The starting design was a 67-residue, three-helix minibinder modelled against a YhcG N-terminal domain-containing protein from Burkholderiaceae, and it met the target mainly through its second and third helices. All structures and binding effects described here were computed, not measured.

Target sequence: MTDNLPNGSWGEDYKRWLAELKQRVERARLRAATSVNRELVTLYWQIGREILDRQRRQGWGAGVIDQLATDLKAAFPDMRGFSPRNLKYMRALAQAWPDVEFVQQPAAQLPWFHLCTLLDKVKDQEQRSWYADKTLEHGWSRQVLTMQIETAANREPAAP

Starting binder sequence: SKKEESVEELEEIAEEAEKMEPEPSRIFDLLMKAYDIATEFDPDDEEVHDAAEKAYKALIKQNKKLQ

Predicted structure:
């Protein structure tokens, strides 16, 4: 094992590496301390991927959600968060955002309530992304997000 | 009723969040619980979702203290 620190003249590469490492350390600290929602929503996305994979690869049918809810409750008896309804939303999330880089999407910063609202009320994925961006930009509550979606739907039909 | 019990649970989460020492794992667990409770009810159920959003805000406020 060797440490190839330069003899003072290559300090720019080391300084750039150190700056990037410091930034990575700071980001990890902030993620652990200030990004609990992103961690939670990302976990929900990962669970949704597992559900889809089991249904596709192992032939598990309609009972997979209920079985998974039971197994997760058994594994984490002091936690609550794995109801069948919530697991169905996690699956829908992973279907809507299939990219493995979900954690980098604006949607990963939204409260789960907002994501469930988007999944329920907006079918077009580009519109979902637009509403996710606007929610973050304006700090919309779930109520305000819902109103924005419903107002836009009312304007698109021809006036009576 | 199930709704009244759920609102009480969400209010208890908000109260704990306001009193607790900030801790990432407890905040994570309580936020997960609040989300799970709320998803059992119709999105248009204002009483449940207002209580859930209050719990959410209290938990996020605690999470920010960890900065």
């Amino acid at each position: 094992m060797t440490d190839n620190l330069p003899n003072g003249s290559w300090g720019e590469d080391y300084k750039r590496w150190l700056a990037e490492l410091k930034q990575r350390v700071e980001r990890a600290r902030l993620r652990a301390a200030t990004s609990v929602n992103r961690e939670l929503v990302t976990l929900y996305w990962q669970i949704g991927r597992e559900i889809l994979d089991r249904q596709r690869r192992q032939g598990w049918g309609a009972g997979v959600i209920d079985q998974l809810a039971t197994d997760l409750k058994a594994a984490f008896p002091d936690m609550r968060g794995f109801s069948p309804r919530n697991l169905k939303y996690m699956r829908a999330l992973a279907q809507a955002w299939p990219d493995v880089e979900f954690v980098q999407q604006p949607a990963a910063q939204l409260p789960w309530f907002h994501l469930c609202t988007l999944l329920d009320k907006v079918k077009d994925q580009e519109q979902r992304s637009w509403y996710a961006d606007k929610t973050l930009e304006h700090g919309w509550s779930r109520q305000v997000l819902t109103m924005q979606i419903e107002t836009a739907a009312n304007r698109e039909p021809a006036a009576p | 009723s199930k709704k009244e019990e759920s609102v009480e649970e969400l209010e208890e989460i908000a109260e704990e969040a306001e009193k607790m020492e900030p801790e990432p794992s407890r905040i994570f667990d309580l936020l997960m619980k609040a989300y799970d409770i709320a998803t059992e009810f119709d999105p248009d159920d204002e009483e449940v979702h207002d209580a859930a959003e209050k719990a959410y805000k209290a938990l996020i406020k605690q999470n920010k203290k960890l900065q």

On helix 2 of the binder, Ile27, Phe28, Leu31 and Met32 covered a largely nonpolar stretch of the target around Val36 and Leu40. Binder Tyr35 reached the target's Pro111, Trp112 and Phe113, while binder Asp36 and Glu40 met the target loop running from Arg80 to Ser83. The following binder loop and helix 3 extended the interface to the target's Arg142 and Gln143, then ran back past its Phe113 toward Ala33. In each round, replacements were made in the best design so far and judged against it.

In round 1, D36E/A52F was predicted to weaken binding greatly. Binder Asp36, in helix 2, had formed a salt bridge with target Arg80 and a hydrogen bond with Ser83, and binder Ala52, in helix 3, had rested against target Phe113. The variant could not be placed reliably on the target. Both replacements added bulk at close contacts, so crowding was plausible, but their effects could not be separated.

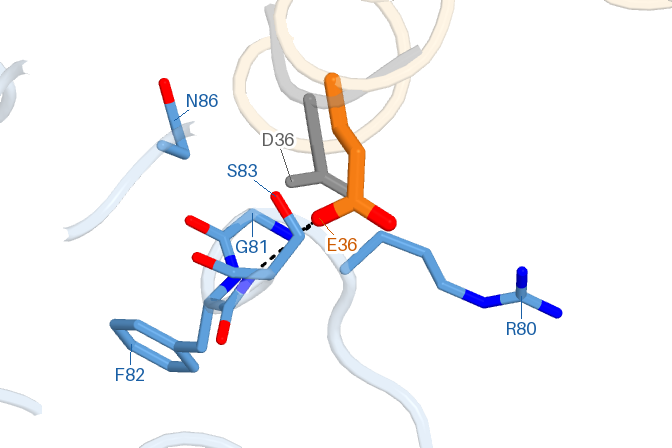
D36E beside target Arg80, Gly81, Phe82, Ser83 and Asn86, with the old side chain gray, the new one orange and the target's residues blue. Here and below, any dashes link polar atoms that lie close in one sampled model; a bond that most other predictions lack is treated as absent in the text.

In round 2, the predicted effect of L66E on binding was neutral. Binder Leu66, near the end of helix 3, had lain against target Ala33, whereas the glutamate found no lasting partner. This peripheral contact apparently contributed little, and the leucine was retained.

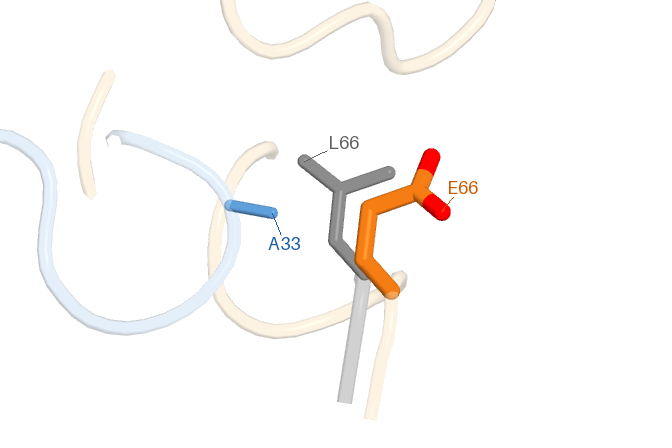
L66E beside target Ala33.

When the binder took on E46F/Y56D in round 3, the predicted result was a loss of binding. In helix 3, Glu46 had formed a salt bridge with target Arg142 and a hydrogen bond with Gln143, but phenylalanine only grazed the arginine. Binder Tyr56 had covered target Pro111 and Phe113, whereas aspartate hardly reached the proline. Binder Tyr35 also lost its hydrogen bond to target Asn37. Either the lost charge pairing or the lost aromatic surface could have been responsible.

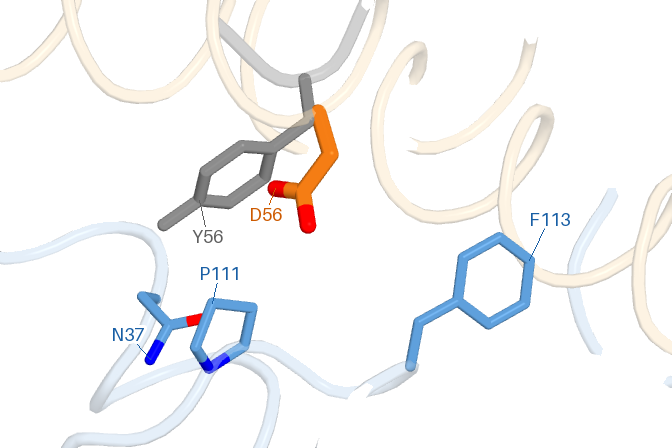
Y56D beside target Asn37, Pro111 and Phe113.

The prediction in round 4 was that Y56H weakened binding. Histidine stayed against target Pro111 but no longer reached Phe113, and binder Leu31 lost touch with target Asn37. Made alone, this replacement suggested that the nonpolar patch preferred tyrosine's larger ring to a smaller, more polar one.

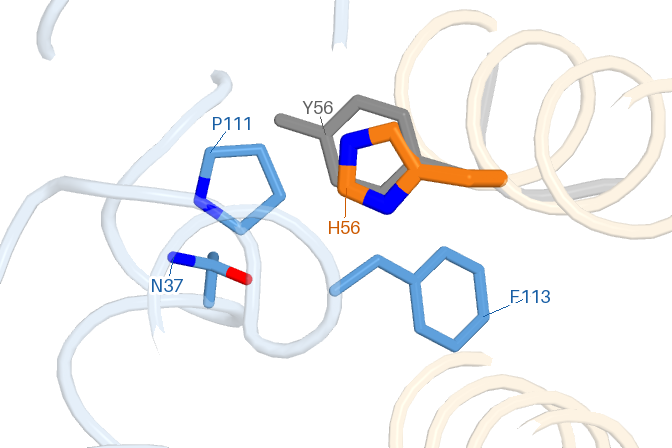
Y56H beside target Asn37, Pro111 and Phe113.

The computed effect of K33E/N63Q in round 5 was positive. Binder Lys33, in helix 2, had placed a positive charge against target Arg80, and glutamate turned that contact into a salt bridge. In helix 3, Asn63 had touched target Val36, while the longer glutamine also reached Ser35 and hydrogen-bonded to the Val36 backbone. Both changes made chemical sense, although neither was tested alone, and they were carried forward together.

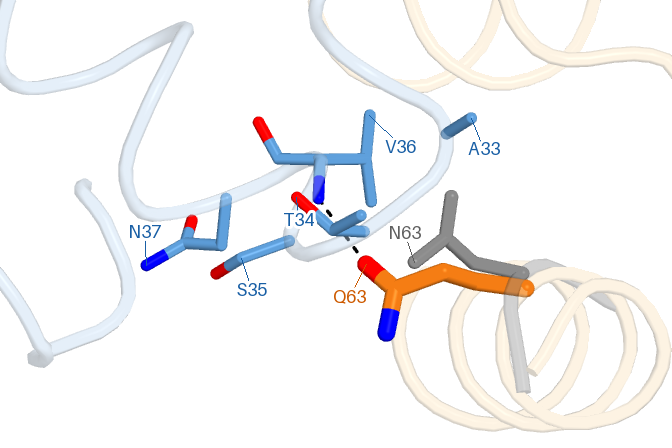
N63Q beside target Ala33, Thr34, Ser35, Val36 and Asn37.

With E33Y/Y35E in round 6, the modelled result was a large loss of binding. Binder Tyr33 still lay against target Arg80 but could not form the salt bridge. Binder Glu35 kept the hydrogen bond to the target's Trp112 backbone and contact with Trp112 and Phe113, yet lost the tyrosine's reach to Asn37, Leu40 and Pro111. A carboxylate probably suited these mostly nonpolar surroundings poorly, though the pair left the blame unassigned.

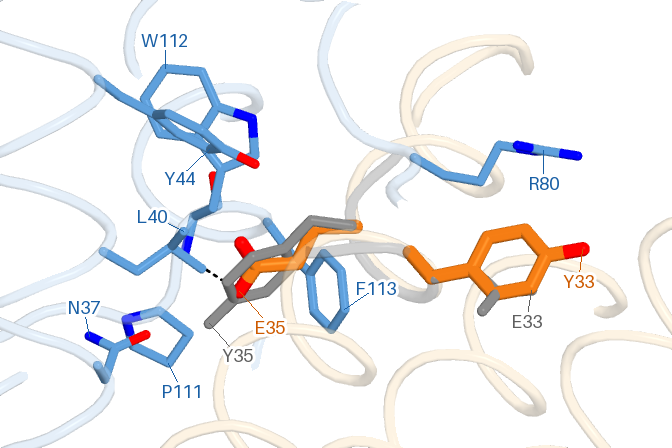
Y35E and E33Y beside target Asn37, Leu40, Tyr44, Arg80, Pro111, Trp112 and Phe113.

In round 7, T39A was expected to strengthen binding. Binder Thr39, late in helix 2, had rested on target Tyr89. Alanine kept that contact, added Asn86 and regained a backbone hydrogen bond to target Arg85 seen in the starting design. Binder Asp36 gained a hydrogen bond to the target's Ser83 backbone, and binder Asp50 gained one to Gln143. The smaller, helix-favoring residue may have let the helix settle closer, and it was kept.

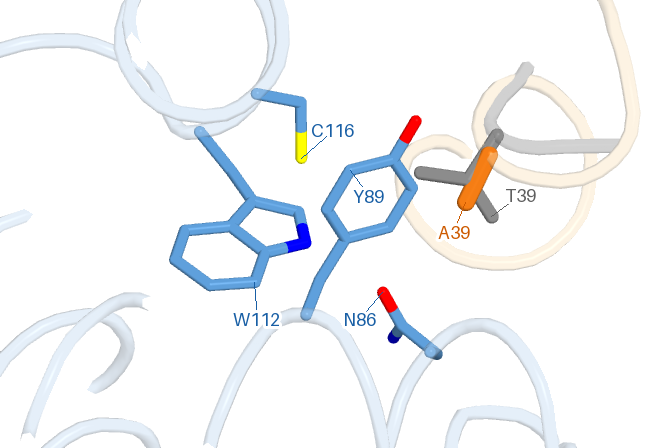
T39A beside target Asn86, Tyr89, Trp112 and Cys116.

In round 8, the predicted effect of P24V was strongly negative. Binder Pro24, at the start of helix 2, had sat against target Ala32 and Ala33, and with valine no dependable binding arrangement emerged. Proline is well suited to the first turn of a helix, and its rigid ring may have both shaped that turn and fitted the small target side chains.

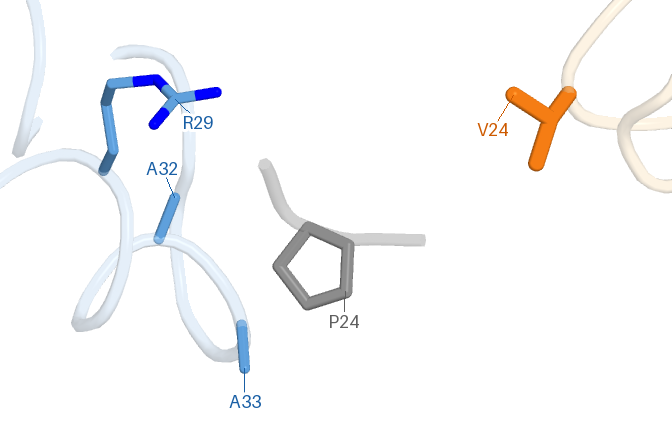
P24V, laid onto the earlier design's pose, beside target Arg29, Ala32 and Ala33.

When the binder took on P43V in round 9, the predicted result was an improvement in binding. Pro43, in the loop between binder helices 2 and 3, had touched target Asp120 and formed a backbone hydrogen bond with Arg142. Valine preserved both and also met target Cys116 and Thr117, while binder His49 gained contact with target Phe113. The branched side chain seemed to fill this site better, and the variant became the best design so far.

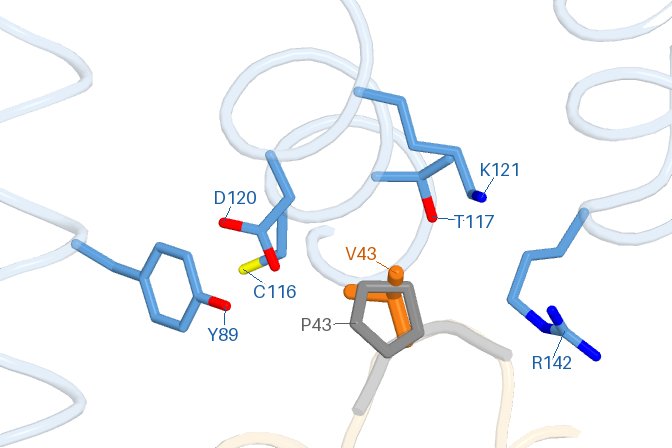
P43V beside target Tyr89, Cys116, Thr117, Asp120, Lys121 and Arg142.

The prediction in round 10 was that A38P weakened binding severely. Binder Ala38 had lain against target Phe113, and the proline variant had no well-defined position on the target. Inside a helix, proline cannot donate the usual backbone hydrogen bond, so it probably distorted helix 2, which carried much of the interface.

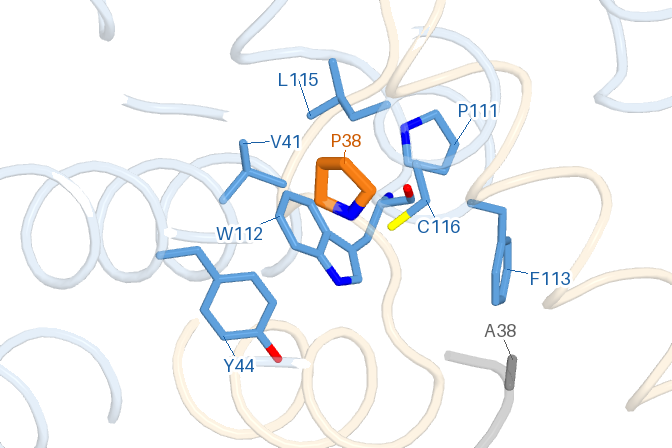
A38P, laid onto the earlier design's pose, beside target Val41, Tyr44, Pro111, Trp112, Phe113, Leu115 and Cys116.

The computed effect of E46D in round 11 was neutral. By this stage, binder Glu46 only brushed target Arg142 and Gln143, and aspartate restored the salt bridge and hydrogen bond. Binder Asp50 also paired with the arginine, while binder Glu40 lost contact with target Arg85. The added polar contacts did not translate into a gain, perhaps because water competed for them, and Glu46 stayed.

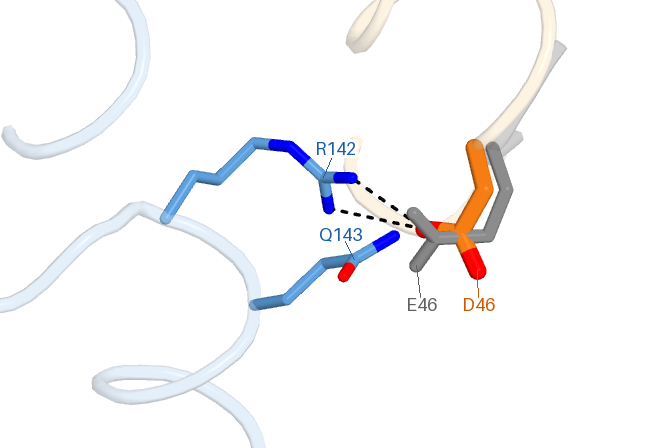
E46D beside target Arg142 and Gln143.

With M32L in round 12, the modelled result was essentially no change in binding. In helix 2, leucine occupied the same pocket as methionine, formed by target Leu40, Tyr44, Met79, Gly81 and Phe82, and contacts elsewhere shifted only a little. The pocket appeared to accept either nonpolar side chain of this size, and methionine was retained.

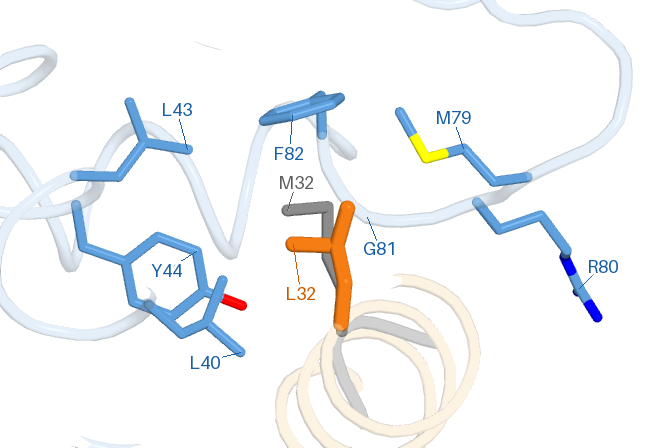
M32L beside target Leu40, Leu43, Tyr44, Met79, Arg80, Gly81 and Phe82.

In round 13, S25Y was predicted to weaken binding. Binder Ser25, early in helix 2, had touched target Arg29, and tyrosine extended the contact to Leu30. However, binder Asp29 no longer lay against target Arg29, binder Phe28 lost target Glu39, and binder Gln63 lost target Ser35 while gaining a hydrogen bond to the Thr34 backbone. The bulky ring may have won its extra contact by displacing its neighbors.

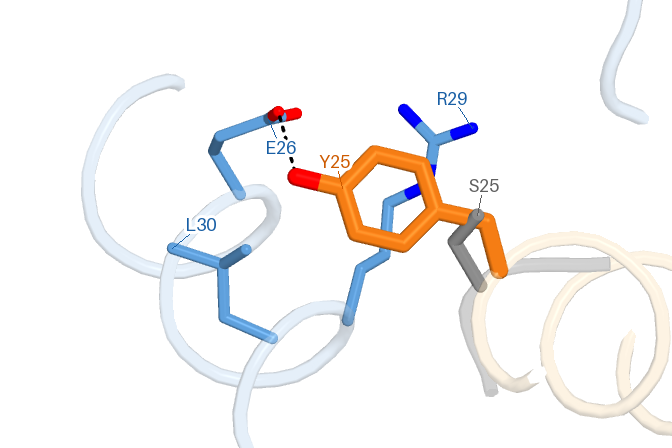
S25Y beside target Glu26, Arg29 and Leu30.

In round 14, the predicted effect of P24A/M32L was strongly negative. No reliable complex was obtained, so neither the contact of binder position 24 with target Ala32 and Ala33 nor that of position 32 with the pocket could be assessed. Because M32L alone had been neutral in the same design, P24A was the likely cause. The similar outcome with valine pointed to a need for proline itself rather than merely a small nonpolar residue.

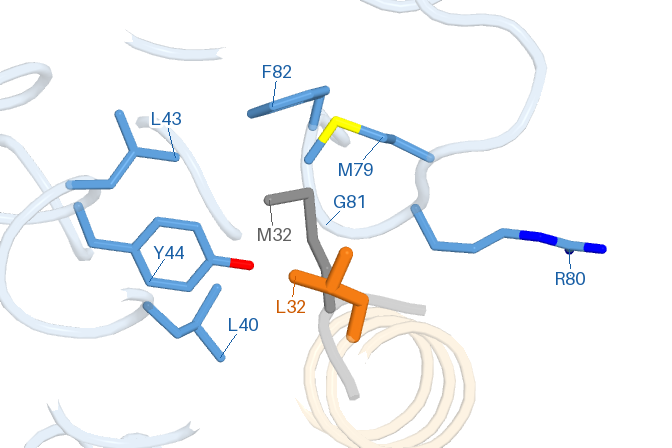
M32L beside target Leu40, Leu43, Tyr44, Met79, Arg80, Gly81 and Phe82.

When the binder took on V43Y in round 15, the predicted result was a loss of binding. Tyrosine kept the loop's backbone hydrogen bond to target Arg142 and its contact with Cys116, but exchanged Thr117 and Asp120 for Tyr89 and Phe113. Binder His49 lost its own contact with target Phe113. The ring was probably too large for the space that valine had filled better than proline.

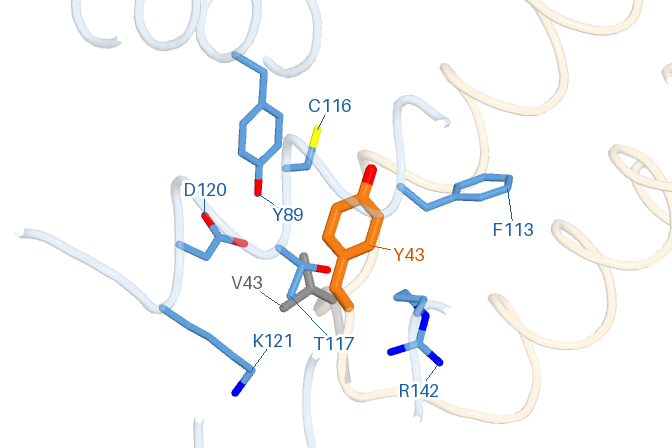
V43Y beside target Tyr89, Phe113, Cys116, Thr117, Asp120, Lys121 and Arg142.

The prediction in round 16 was that D29Q/L31S weakened binding greatly. In helix 2, Asp29 had formed a salt bridge with target Arg29, whereas neutral glutamine hydrogen-bonded to the target's Asp78 backbone instead. Binder Leu31 had covered target Val36, Asn37 and Leu40, but serine scarcely reached the valine and leucine. Charge pairing and nonpolar burial were lost together, and either could have mattered.

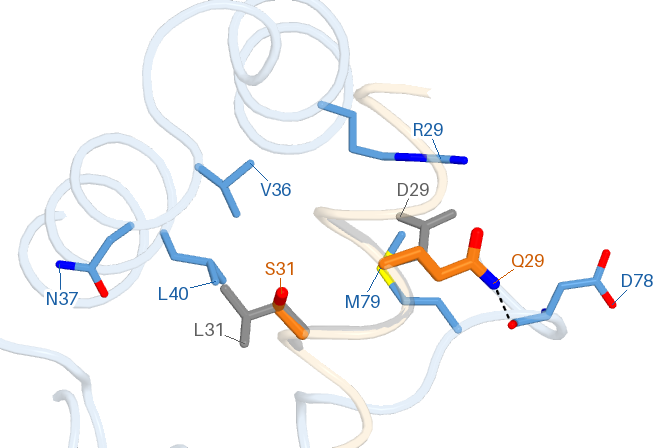
D29Q and L31S beside target Arg29, Val36, Asn37, Leu40, Asp78 and Met79.

The computed effect of A39K/D44W in round 17 was strongly negative. Binder Ala39 had fitted against target Asn86 and Tyr89, and binder Asp44, in the loop, had paired with target Lys121 despite lying near the like-charged Glu150. The variant could not be positioned with any certainty. Lysine may have crowded a site that had preferred alanine to threonine, and tryptophan removed the charge needed for the salt bridge, but neither was tested alone.

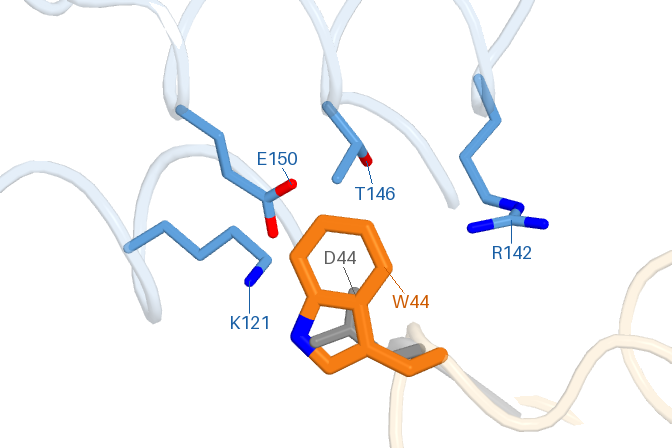
D44W, laid onto the earlier design's pose, beside target Lys121, Arg142, Thr146 and Glu150.

With I27D/I60Y in round 18, the modelled result was a large loss of binding. Binder Ile27, in helix 2, had pressed against target Val36, which aspartate only skimmed. Binder Ile60, in helix 3, had made marginal contact with the same valine, and tyrosine made no persistent contact with the target. A charge beside this nonpolar residue was probably unfavorable, although the tyrosine might also have disturbed the binder's own packing.

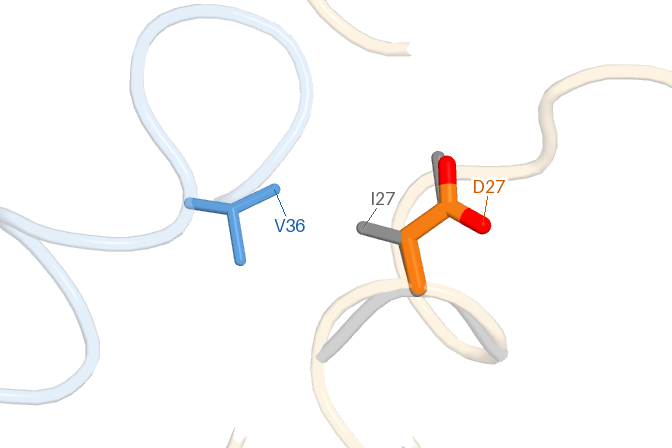
I27D beside target Val36.

In round 19, L31T/D36T was expected to weaken binding greatly. Binder Thr31 still touched target Val36 and Leu40 but lost Asn37. Binder Thr36 hydrogen-bonded to the backbone of target Arg80 and Gly81, giving up the aspartate's bonds to Ser83. Binder Phe28 also lost target Val36, and binder Glu33 lost its backbone bond to target Arg80. The two threonines together appeared to loosen helix 2, with their individual shares unresolved.

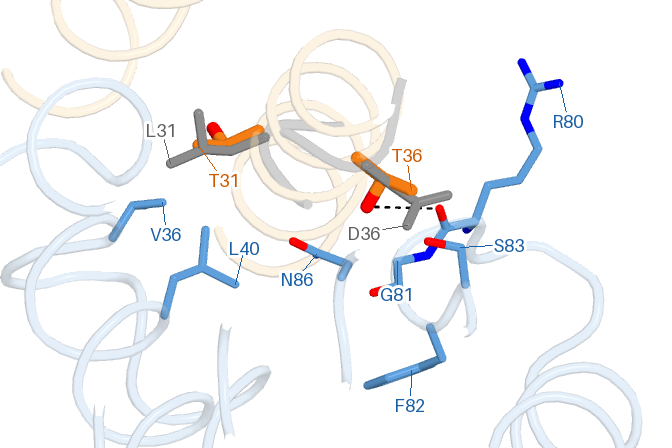
D36T and L31T beside target Val36, Leu40, Arg80, Gly81, Phe82, Ser83 and Asn86.

The best design overall was the one reached in round 9, carrying K33E/T39A/P43V/N63Q. It was predicted to bind far better than the starting design, and its interface was modelled with confidence.

Final binder sequence: SKKEESVEELEEIAEEAEKMEPEPSRIFDLLMEAYDIAAEFDVDDEEVHDAAEKAYKALIKQQKKLQ

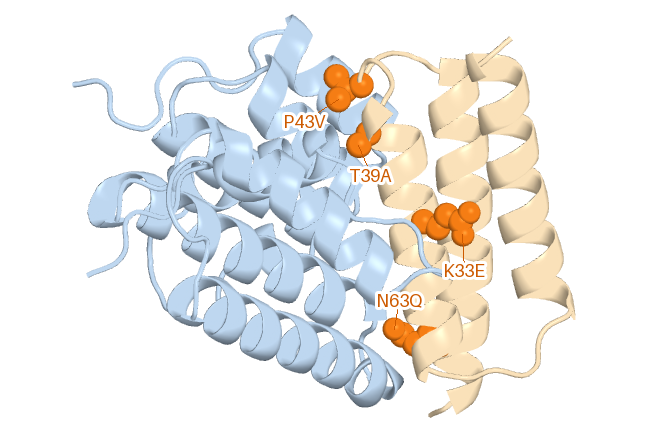
The whole final complex, with the target pale blue, the binder pale orange and the side chains that differ from the start as orange spheres.

Taken together, the predictions favored an unbroken helix 2 that began with Pro24 and laid nonpolar side chains at binder positions 27, 28, 31 and 32 over the target's Val36 and Leu40 region, with methionine or leucine serving at 32. They favored tyrosines at binder positions 35 and 56 against target Pro111 and Phe113. Close-fitting sites preferred compact residues: alanine at binder positions 38 and 39, and valine at 43 against target Cys116 and Thr117.

Around this core, the favored design placed binder Asp29 by target Arg29, Glu33 and Asp36 by the target's Arg80 to Ser83 loop, Asp44 by target Lys121, and Gln63 by the target's Val36 backbone. These preferences, like those at binder positions 27, 31 and 35, rested on paired replacements and were less certain, while Phe28 was never varied. Binder position 46 accepted either acidic residue, and position 66 tolerated glutamate. The predictions argued against replacing Pro24, putting proline within helix 2, adding bulky rings at binder positions 25 or 43, and trading the large side chains of the nonpolar interface for smaller polar or charged ones.